A methionine on one of the target's helices lies at the heart of this site, with alanines, a proline and a leucine forming a nonpolar strip beside it. The target is a DUF4145 domain-containing protein from Xanthomonadaceae, and the binder is a nanobody, numbered sequentially rather than by an antibody scheme. All structures and binding effects here are computed, not measured.

Target sequence: MTFVAASRSSPHLVTGIFACNGCRDITCVRIYEGNNDSAPLFKDNGTLEEVVGYYNLAVVNSYPEREQHTAPHFTSKTVERTYLQGIDNARRKQNDAAAAMFRKALDVATCELDENLQKLSLASRINALFDAGRLTEDLKDWAHAIRLDGNKGAHGATELTDEEIAQLESFTELFLIYTFTLPAQVALKKMASEGAK

Starting nanobody: ELQLVESGGGLVQAGGSLTVSCAASGFTLRGQFMHWSRQAPGKERELVATILYVDSTHYADTVKGRFTISRDNAKNTLYLQMNSLKPEDTAMYYCARIDPYDNYRTYWGQGTQVTVSG

Here is the predicted structure of the unmutated complex.
């Protein structure tokens, strides 16, 4: 992140504005200088980390607050990577790309649930998994929502809204949790309990 | 009818290697939640290694880095490759399947004995 501007908000607090060179987002950081009379005047002085580290300053707040995302546990590396690409695009307001990535994560995940179904269309594969008792009705409906909105992102003239992408993100995350993470966690706990007998 | 039949156990010297196998019949092994567990004399059964839907694997701390679970879907067979064996690895080794779609019911094999001398 590259320094843009600063303003002194009190004798010991400076608000600095920093820009991400990759995503162009602005981050505002409130920094406590303490009793350091040699504390920096923010000038054309590189990155936030360089300034804070050189002068031994403390970051008090940052705006907006940045979330760290991880993929649901017990998913494959391919599903994990594709899901996180969807998250990254959503954070950058690339809504069509995010929807396409969530659909791709679903496509890979449903193939992994039953490789014998990999030659079916995604629509047919979701229905076959439901008919086989591998998906609940709600999970099937979420999967179809991801599939249909992901197609809009790939082909549509109408851009998906931020709210629609947030919903797809939730559906994709919950789908992966219910089909991979939770079954694995319950199985591991059951295995450990049976071993303790 | 579902069956799990272990084989390949035997006597091996400490530091040696051994592979045990589990032949599955009555179901397709691909994508199933499978595990190896072991029970030493006078001890409770303990989980050794798991393999999940996407061949994601998990290992007990006591065997991590020495044991490898795998499956050959064409042969419908689960494997446990055991390297750098220690006397404390001596146990009856069981293959098992957990079915999340049948209330997490566990289906066990009969076991194969592994004995590590030295």
């Amino acid at each position: 992140m590259t320094f843009v501007a600063a303003s002194r908000s009190s004798p010991h607090l400076v608000t600095g504005i920093f820009a991400c060179n990759g995503c162009r987002d602005i981050t505002c950081v409130r920094i406590y200088e303490g009793n350091n009379d040699s504390a920096p005047l923010f000038k054309d002085n590189g990155t936030l980390e360089e300034v804070v580290g050189y002068y031994n300053l403390a970051v008090v707040n940052s705006y907006p607050e940045r979330e760290q995302h991880t993929a649901p546990h017990f998913t494959s590396k391919t599903v994990e990577r594709t899901y996180l690409q969807g998250i990254d695009n959503a954070r950058r307001k690339q809504n069509d790309a995010a929807a396409a990535m969530f659909r791709k994560a679903l496509d890979v995940a449903t193939c992994e649930l039953d490789e014998n179904l990999q030659k079916l269309s995604l629509a047919s594969r979701i229905n076959a998994l439901f008919d086989a008792g591998r998906l609940t009705e709600d999970l099937k409906d979420w999967a179809h929502a991801i599939r249909l909105d992901g197609n809009k992102g790939a082909h549509g003239a109408t851009e998906l809204t931020d709210e629609e992408i947030a919903q797809l993100e939730s559906f994709t995350e919950l789908f992966l949790i219910y089909t991979f993470t939770l079954p694995a966690q319950v199985a591991l706990k059951k295995m450990a309990s049976e071993g303790a007998k | 009818e579902l069956q799990l039949v272990e084989s390949g156990g035997g006597l091996v010297q400490a530091g040696g290697s051994l592979t045990v196998s589990c032949a599955a019949s009555g179901f397709t092994l691909r994508g199933q939640f499978m595990h190896w567990s072991r029970q030493a004399p006078g001890k409770e059964r303990e989980l050794v290694a798991t393999i999940l839907y996407v061949d994601s694997t998990h290992y007990a701390d006591t065997v991590k880095g020495r044991f490898t679970i795998s499956r050959d879907n064409a042969k419908n067979t689960l494997y446990l490759q055991m390297n750098s064996l220690k006397p404390e690895d001596t146990a009856m080794y069981y293959c098992a399947r957990i079915d999340p779609y049948d209330n997490y019911r566990t289906y066990w094999g009969q076991g194969t004995q592994v004995t590590v001398s030295g």

That methionine, Met191, initially meets the nanobody's His35, Leu47, Thr50 and Ile98. Nearby, nanobody Phe33 covers the target's Pro183, Ala184 and Ala187. Every mutation is made in the nanobody, on the working design, which is replaced only when a trial improves on it.

The first trial changes phenylalanine 33 to tryptophan and histidine 35 to asparagine, and the variant is predicted to bind more weakly. It cannot be placed reliably on the target. A larger ring may crowd the helix, or asparagine may cover target Met191 poorly, but the effects cannot be separated.

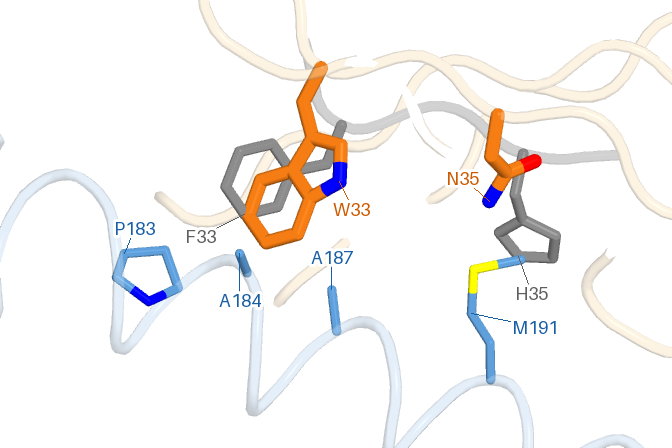
Phenylalanine 33 to tryptophan and histidine 35 to asparagine, with old side chains gray, new ones orange, and target Pro183, Ala184, Ala187 and Met191 blue. In every panel, a dashed line is a polar contact in that particular model; the text follows the consensus of the predictions, so the two can differ.

Changing isoleucine 98 to arginine lowers predicted affinity. Isoleucine, in CDR3, rests against target Ala187, Lys190 and Met191. The mutant's geometry is uncertain, but a positive charge probably sits badly on a greasy patch beside a lysine.

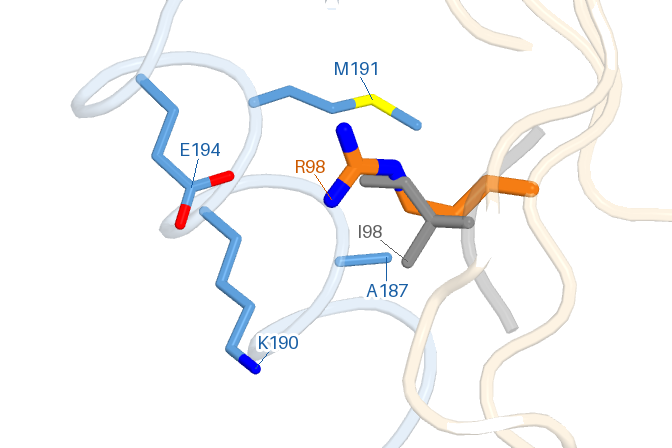
Isoleucine 98 to arginine, near target Ala187, Lys190, Met191 and Glu194.

With phenylalanine 33 to isoleucine and tyrosine 101 to glycine, the nanobody is expected to be a weaker binder. No dependable complex emerges. Both the ring over the helix and the side chain that hydrogen-bonds to target Arg134 are gone, and either loss could matter.

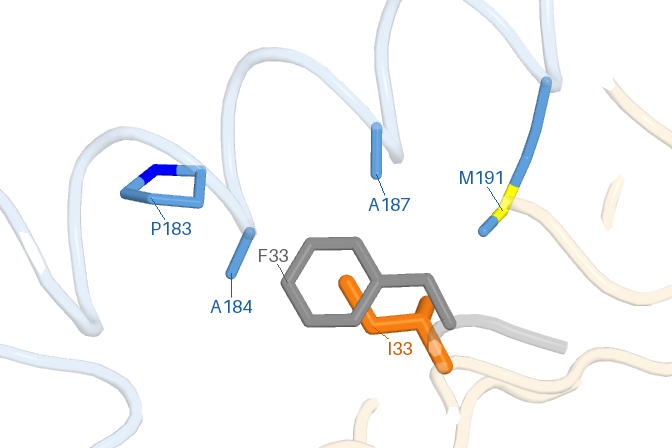
Phenylalanine 33 to isoleucine, beside target Pro183, Ala184 and Ala187.

Valine 54 to lysine with tyrosine 101 to aspartate leaves predicted affinity about the same. Lysine gives up valine's packing against target Ser76 and Glu112 and finds no lasting partner, while aspartate forms a salt bridge with target Arg134. The effects may cancel, or both may be small.

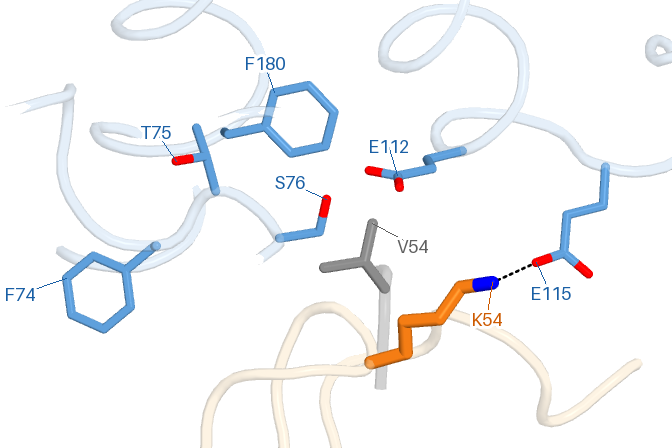
Valine 54 to lysine, near target Phe74, Ser76 and Glu112.

The next trial pairs isoleucine 98 to tryptophan with tyrosine 101 to phenylalanine, and predicted affinity is lower. This adds bulk near target Met191 and removes a hydroxyl near target Arg134, but the modelled complex is too uncertain to show the consequences.

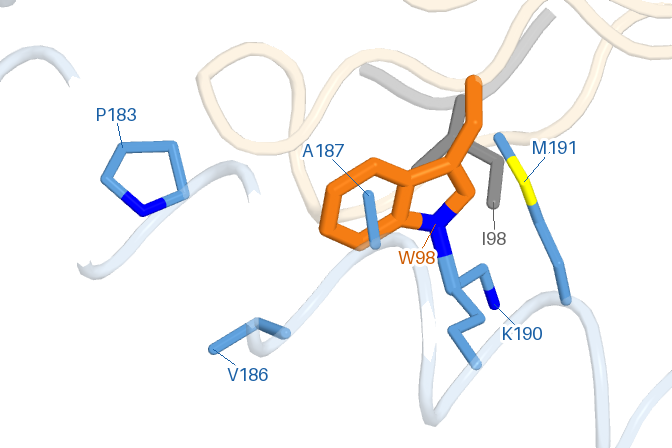
Isoleucine 98 to tryptophan, facing target Ala187, Lys190 and Met191.

Isoleucine 98 to tryptophan alone is also predicted to bind more weakly, so it could account for the previous result. The placement is again unreliable; the space against the helix is probably too tight for an indole.

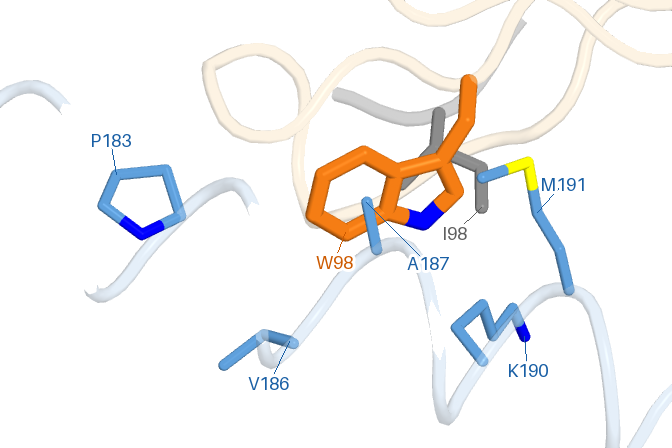
Isoleucine 98 to tryptophan, along target Pro183, Val186, Ala187, Lys190 and Met191.

Tyrosine 101 to glutamate makes little difference to predicted affinity. Glutamate still lies against target Arg134, with a salt bridge replacing the hydrogen bond. The cost of stripping water from the charges may offset their attraction.

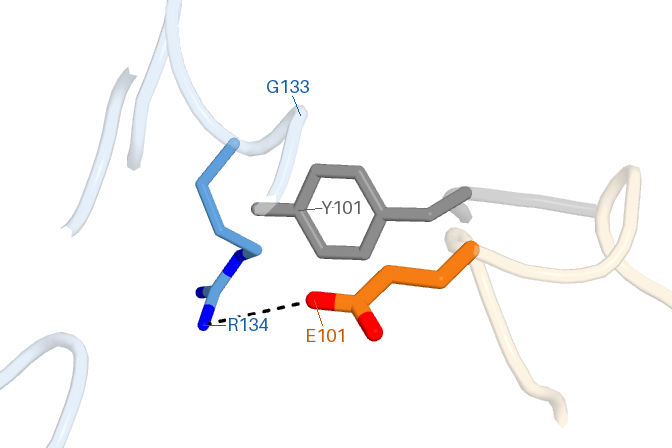
Tyrosine 101 to glutamate, beside target Gly133 and Arg134.

Phenylalanine 33 to threonine with valine 54 to arginine is expected to give a weaker binder. Its new contacts cannot be established. A small polar threonine plausibly covers the target's proline and alanines less well than a ring, though arginine may contribute.

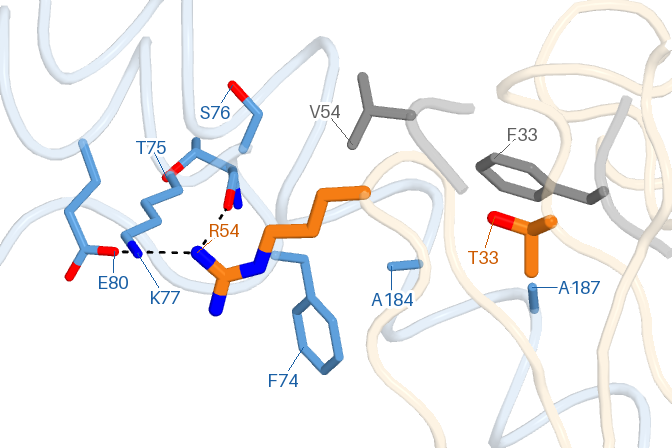
Valine 54 to arginine and phenylalanine 33 to threonine, with target Ser76, Lys77, Glu80, Ala184 and Ala187.

After glycine 31 to asparagine, the nanobody is predicted to bind more tightly. Glycine has no consistent partner, whereas the new amide hydrogen-bonds to the backbone of target Glu112, probably anchoring CDR1. Nanobody Pro100 also settles against target Pro183. Asn31 enters the working design, which until now has been the starting sequence.

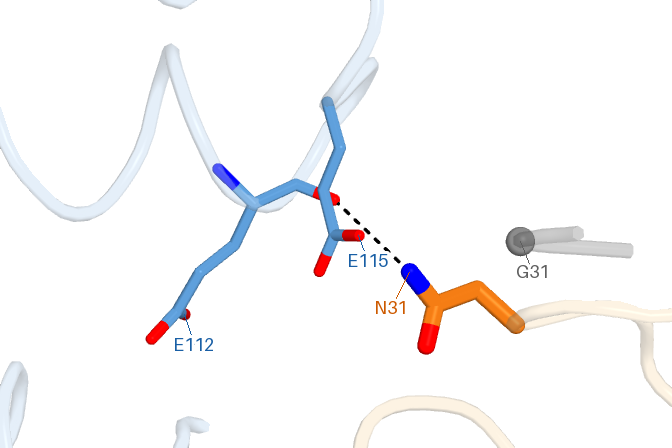
Glycine 31 to asparagine, near target Glu112 and Glu115.

Predicted affinity is far lower with phenylalanine 33 to lysine. There is no trustworthy structure to inspect, but target Pro183, Ala184 and Ala187 offer no countercharge for a buried amine. This single mutation supports the suspicion that the phenyl ring matters.

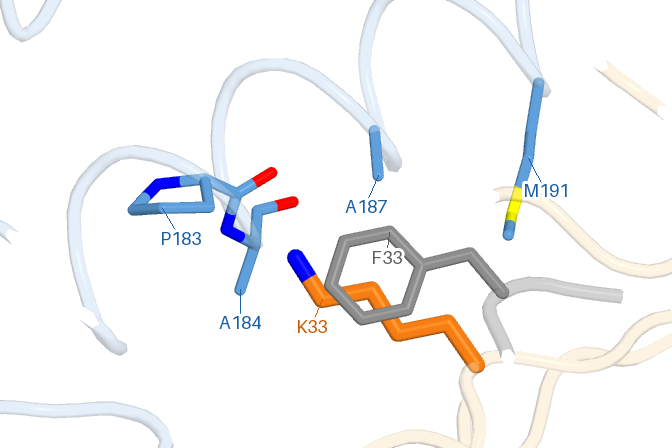
Phenylalanine 33 to lysine, over target Pro183, Ala184 and Ala187.

A variant carrying arginine 30 to asparagine and threonine 50 to tyrosine is predicted to bind about as tightly as the working design. Position 30 trades a salt bridge with target Glu115 for a hydrogen bond to target Asp114. Tyrosine touches target Leu188 and Met191, just as threonine does, and some packing elsewhere is lost. Neither mutation is kept.

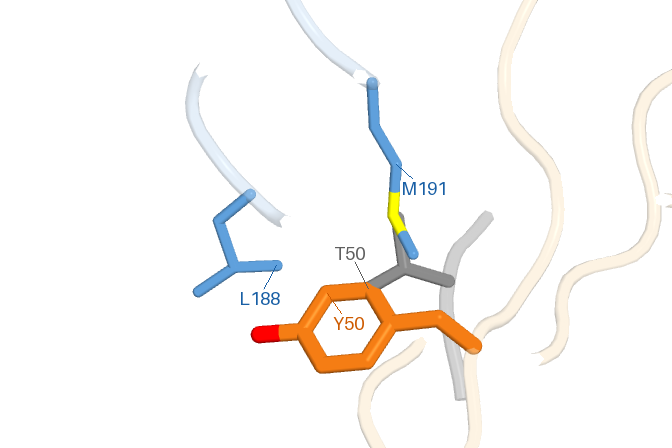
Threonine 50 to tyrosine, beside target Leu188 and Met191.

Tyrosine 53 to threonine with tyrosine 104 to phenylalanine leaves predicted affinity essentially unchanged. Tyr53 leans on target Leu113 and Phe180, whereas threonine only grazes Phe74 and Phe180. Phe104 still covers target Pro183, Val186 and Ala187, and has a backbone hydrogen bond to target Lys190. The contacts do not clearly explain why the lost packing costs so little.

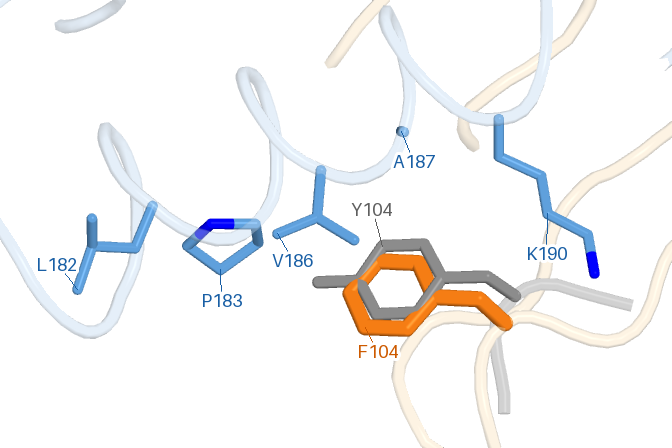
Tyrosine 104 to phenylalanine, against target Pro183, Val186, Ala187 and Lys190.

Leucine 52 to phenylalanine with valine 54 to glycine is expected to make a much stronger binder. Leucine touches target Phe74 and Leu188; the ring keeps both and reaches Ala184, while glycine largely withdraws from target Ser76. Nanobody Ser56 gains a hydrogen bond to the target's Phe74 backbone, and nanobody Asn31 and Asn103 gain contacts, although Thr50 and Glu46 lose some. Perhaps the ring fills the gap between the target's loop and helix while glycine lets CDR2 adjust. Both mutations are carried forward, and neither can be credited alone.

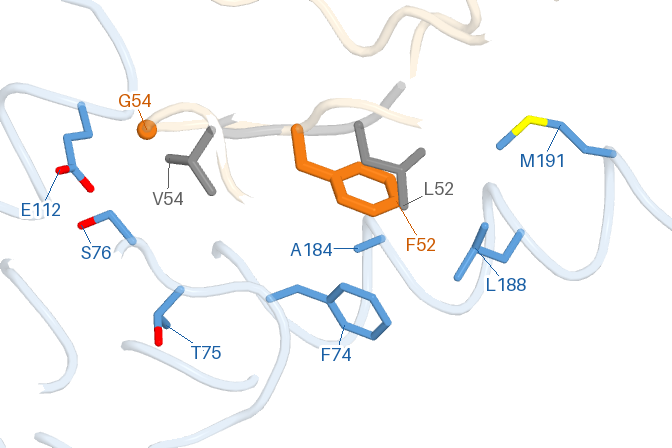
Leucine 52 to phenylalanine and valine 54 to glycine, with target Phe74, Ser76, Ala184 and Leu188.

With histidine 35 to tyrosine and threonine 50 to glutamate, the design is predicted to bind far more weakly. Tyrosine stays on target Met191 and even adds a hydrogen bond to target Glu194. Glutamate, however, presses a charge against target Leu188 and Met191, and nanobody Ser56 loses its hydrogen bond. Charge burial or crowding could be responsible.

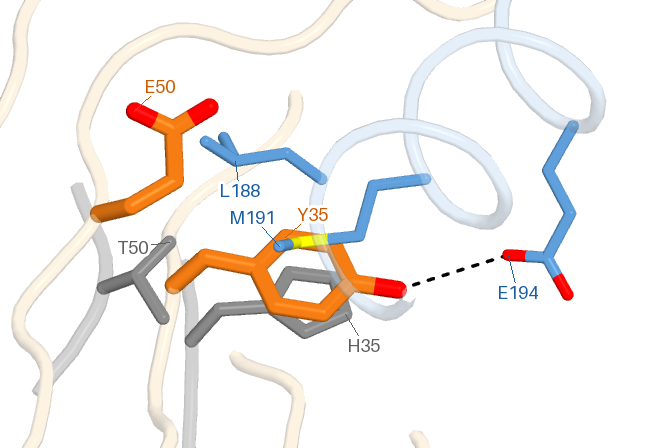
Threonine 50 to glutamate and histidine 35 to tyrosine, around target Leu188, Met191 and Glu194.

Serine 56 to asparagine plus isoleucine 98 to valine gives lower predicted affinity. Asparagine shifts the hydrogen bond from the target's Phe74 backbone to that of Thr75. Valine retains target Met191 but no longer reaches Ala187, so it may underfill the space, though either mutation could be at fault.

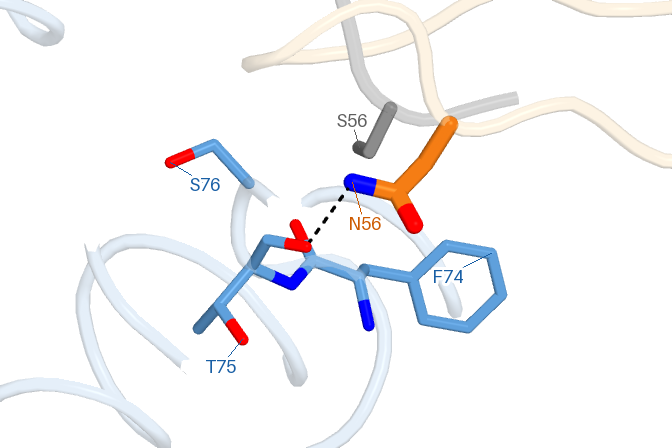
Serine 56 to asparagine, beside target Phe74, Thr75 and Ser76.

Phenylalanine 52 to isoleucine is expected to yield a much weaker binder. The branched side chain keeps target Phe74 and Leu188 but loses Ala184. Nanobody Tyr53 also leaves target Leu113, and the hydrogen bond from nanobody Ser56 disappears. Gains elsewhere do not compensate, suggesting that the flat ring helps seat all of CDR2.

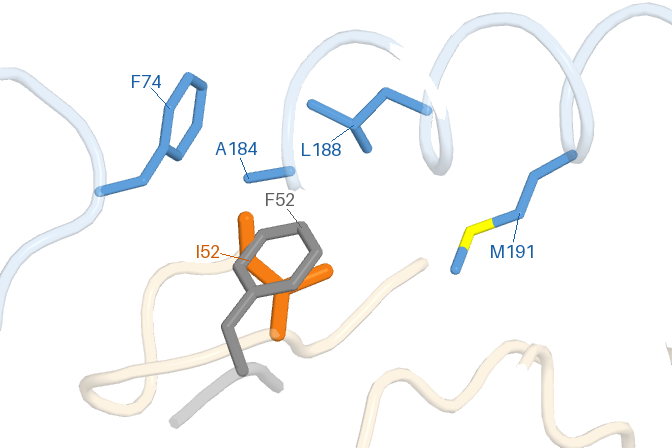
Phenylalanine 52 to isoleucine, among target Phe74, Ala184 and Leu188.

With serine 56 to valine and histidine 58 to tyrosine, predicted affinity is higher. Valine gives up serine's hydrogen bond but packs along target Phe74, Thr75 and Ser76, while tyrosine takes histidine's place on target Leu188. Nanobody Thr50 returns to target Met191, and contacts around target Lys190 rearrange. Broader nonpolar coverage probably outweighs the lost bond, and the pair is kept.

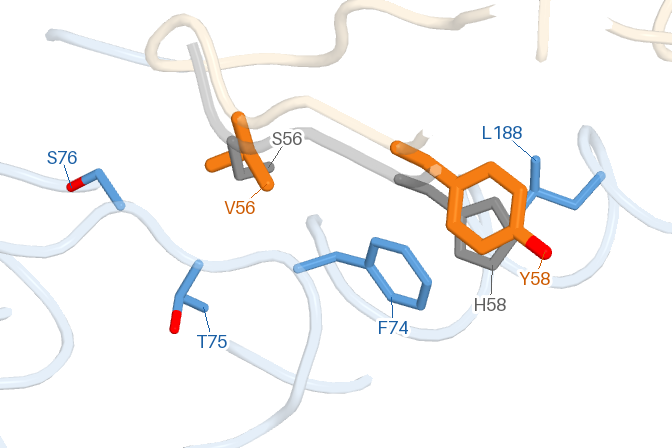
Serine 56 to valine and histidine 58 to tyrosine, with target Phe74, Thr75, Ser76 and Leu188.

This is the best design of the run, having acquired Asn31, Phe52, Gly54, Val56 and Tyr58. It is predicted to bind far more tightly than the starting nanobody, and its interface is modelled with confidence.

Final nanobody: ELQLVESGGGLVQAGGSLTVSCAASGFTLRNQFMHWSRQAPGKERELVATIFYGDVTYYADTVKGRFTISRDNAKNTLYLQMNSLKPEDTAMYYCARIDPYDNYRTYWGQGTQVTVSG

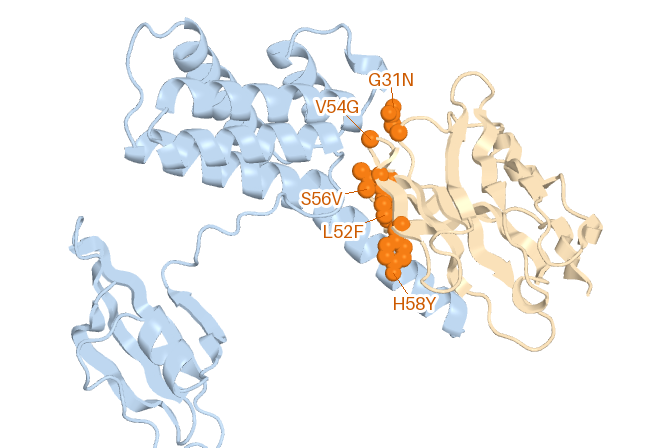
The final complex, with the target pale blue, the nanobody pale orange, and side chains that differ from the start as orange spheres.

The predictions favor closely fitted, uncharged side chains over the target's nonpolar strip. On the binder, that means phenylalanine at 33 for the proline and alanines, isoleucine at 98 against target Ala187 and Met191, and phenylalanine at 52 bridging target Phe74, Ala184 and Leu188. Binder Gly54 is favored in company with Phe52, and Val56 together with Tyr58. At the polar rim, the predictions favor asparagine at 31, which ends up hydrogen-bonded to target Asp114 and the backbone of Glu115.

Binder positions 30, 53, 101 and 104 appear more tolerant, and a salt bridge to target Arg134 brings no predicted gain. The predictions argue against positive charge at binder positions 33 and 98, tryptophan at 98, isoleucine at 52, and the combination of Tyr35 with Glu50 over the target's methionine.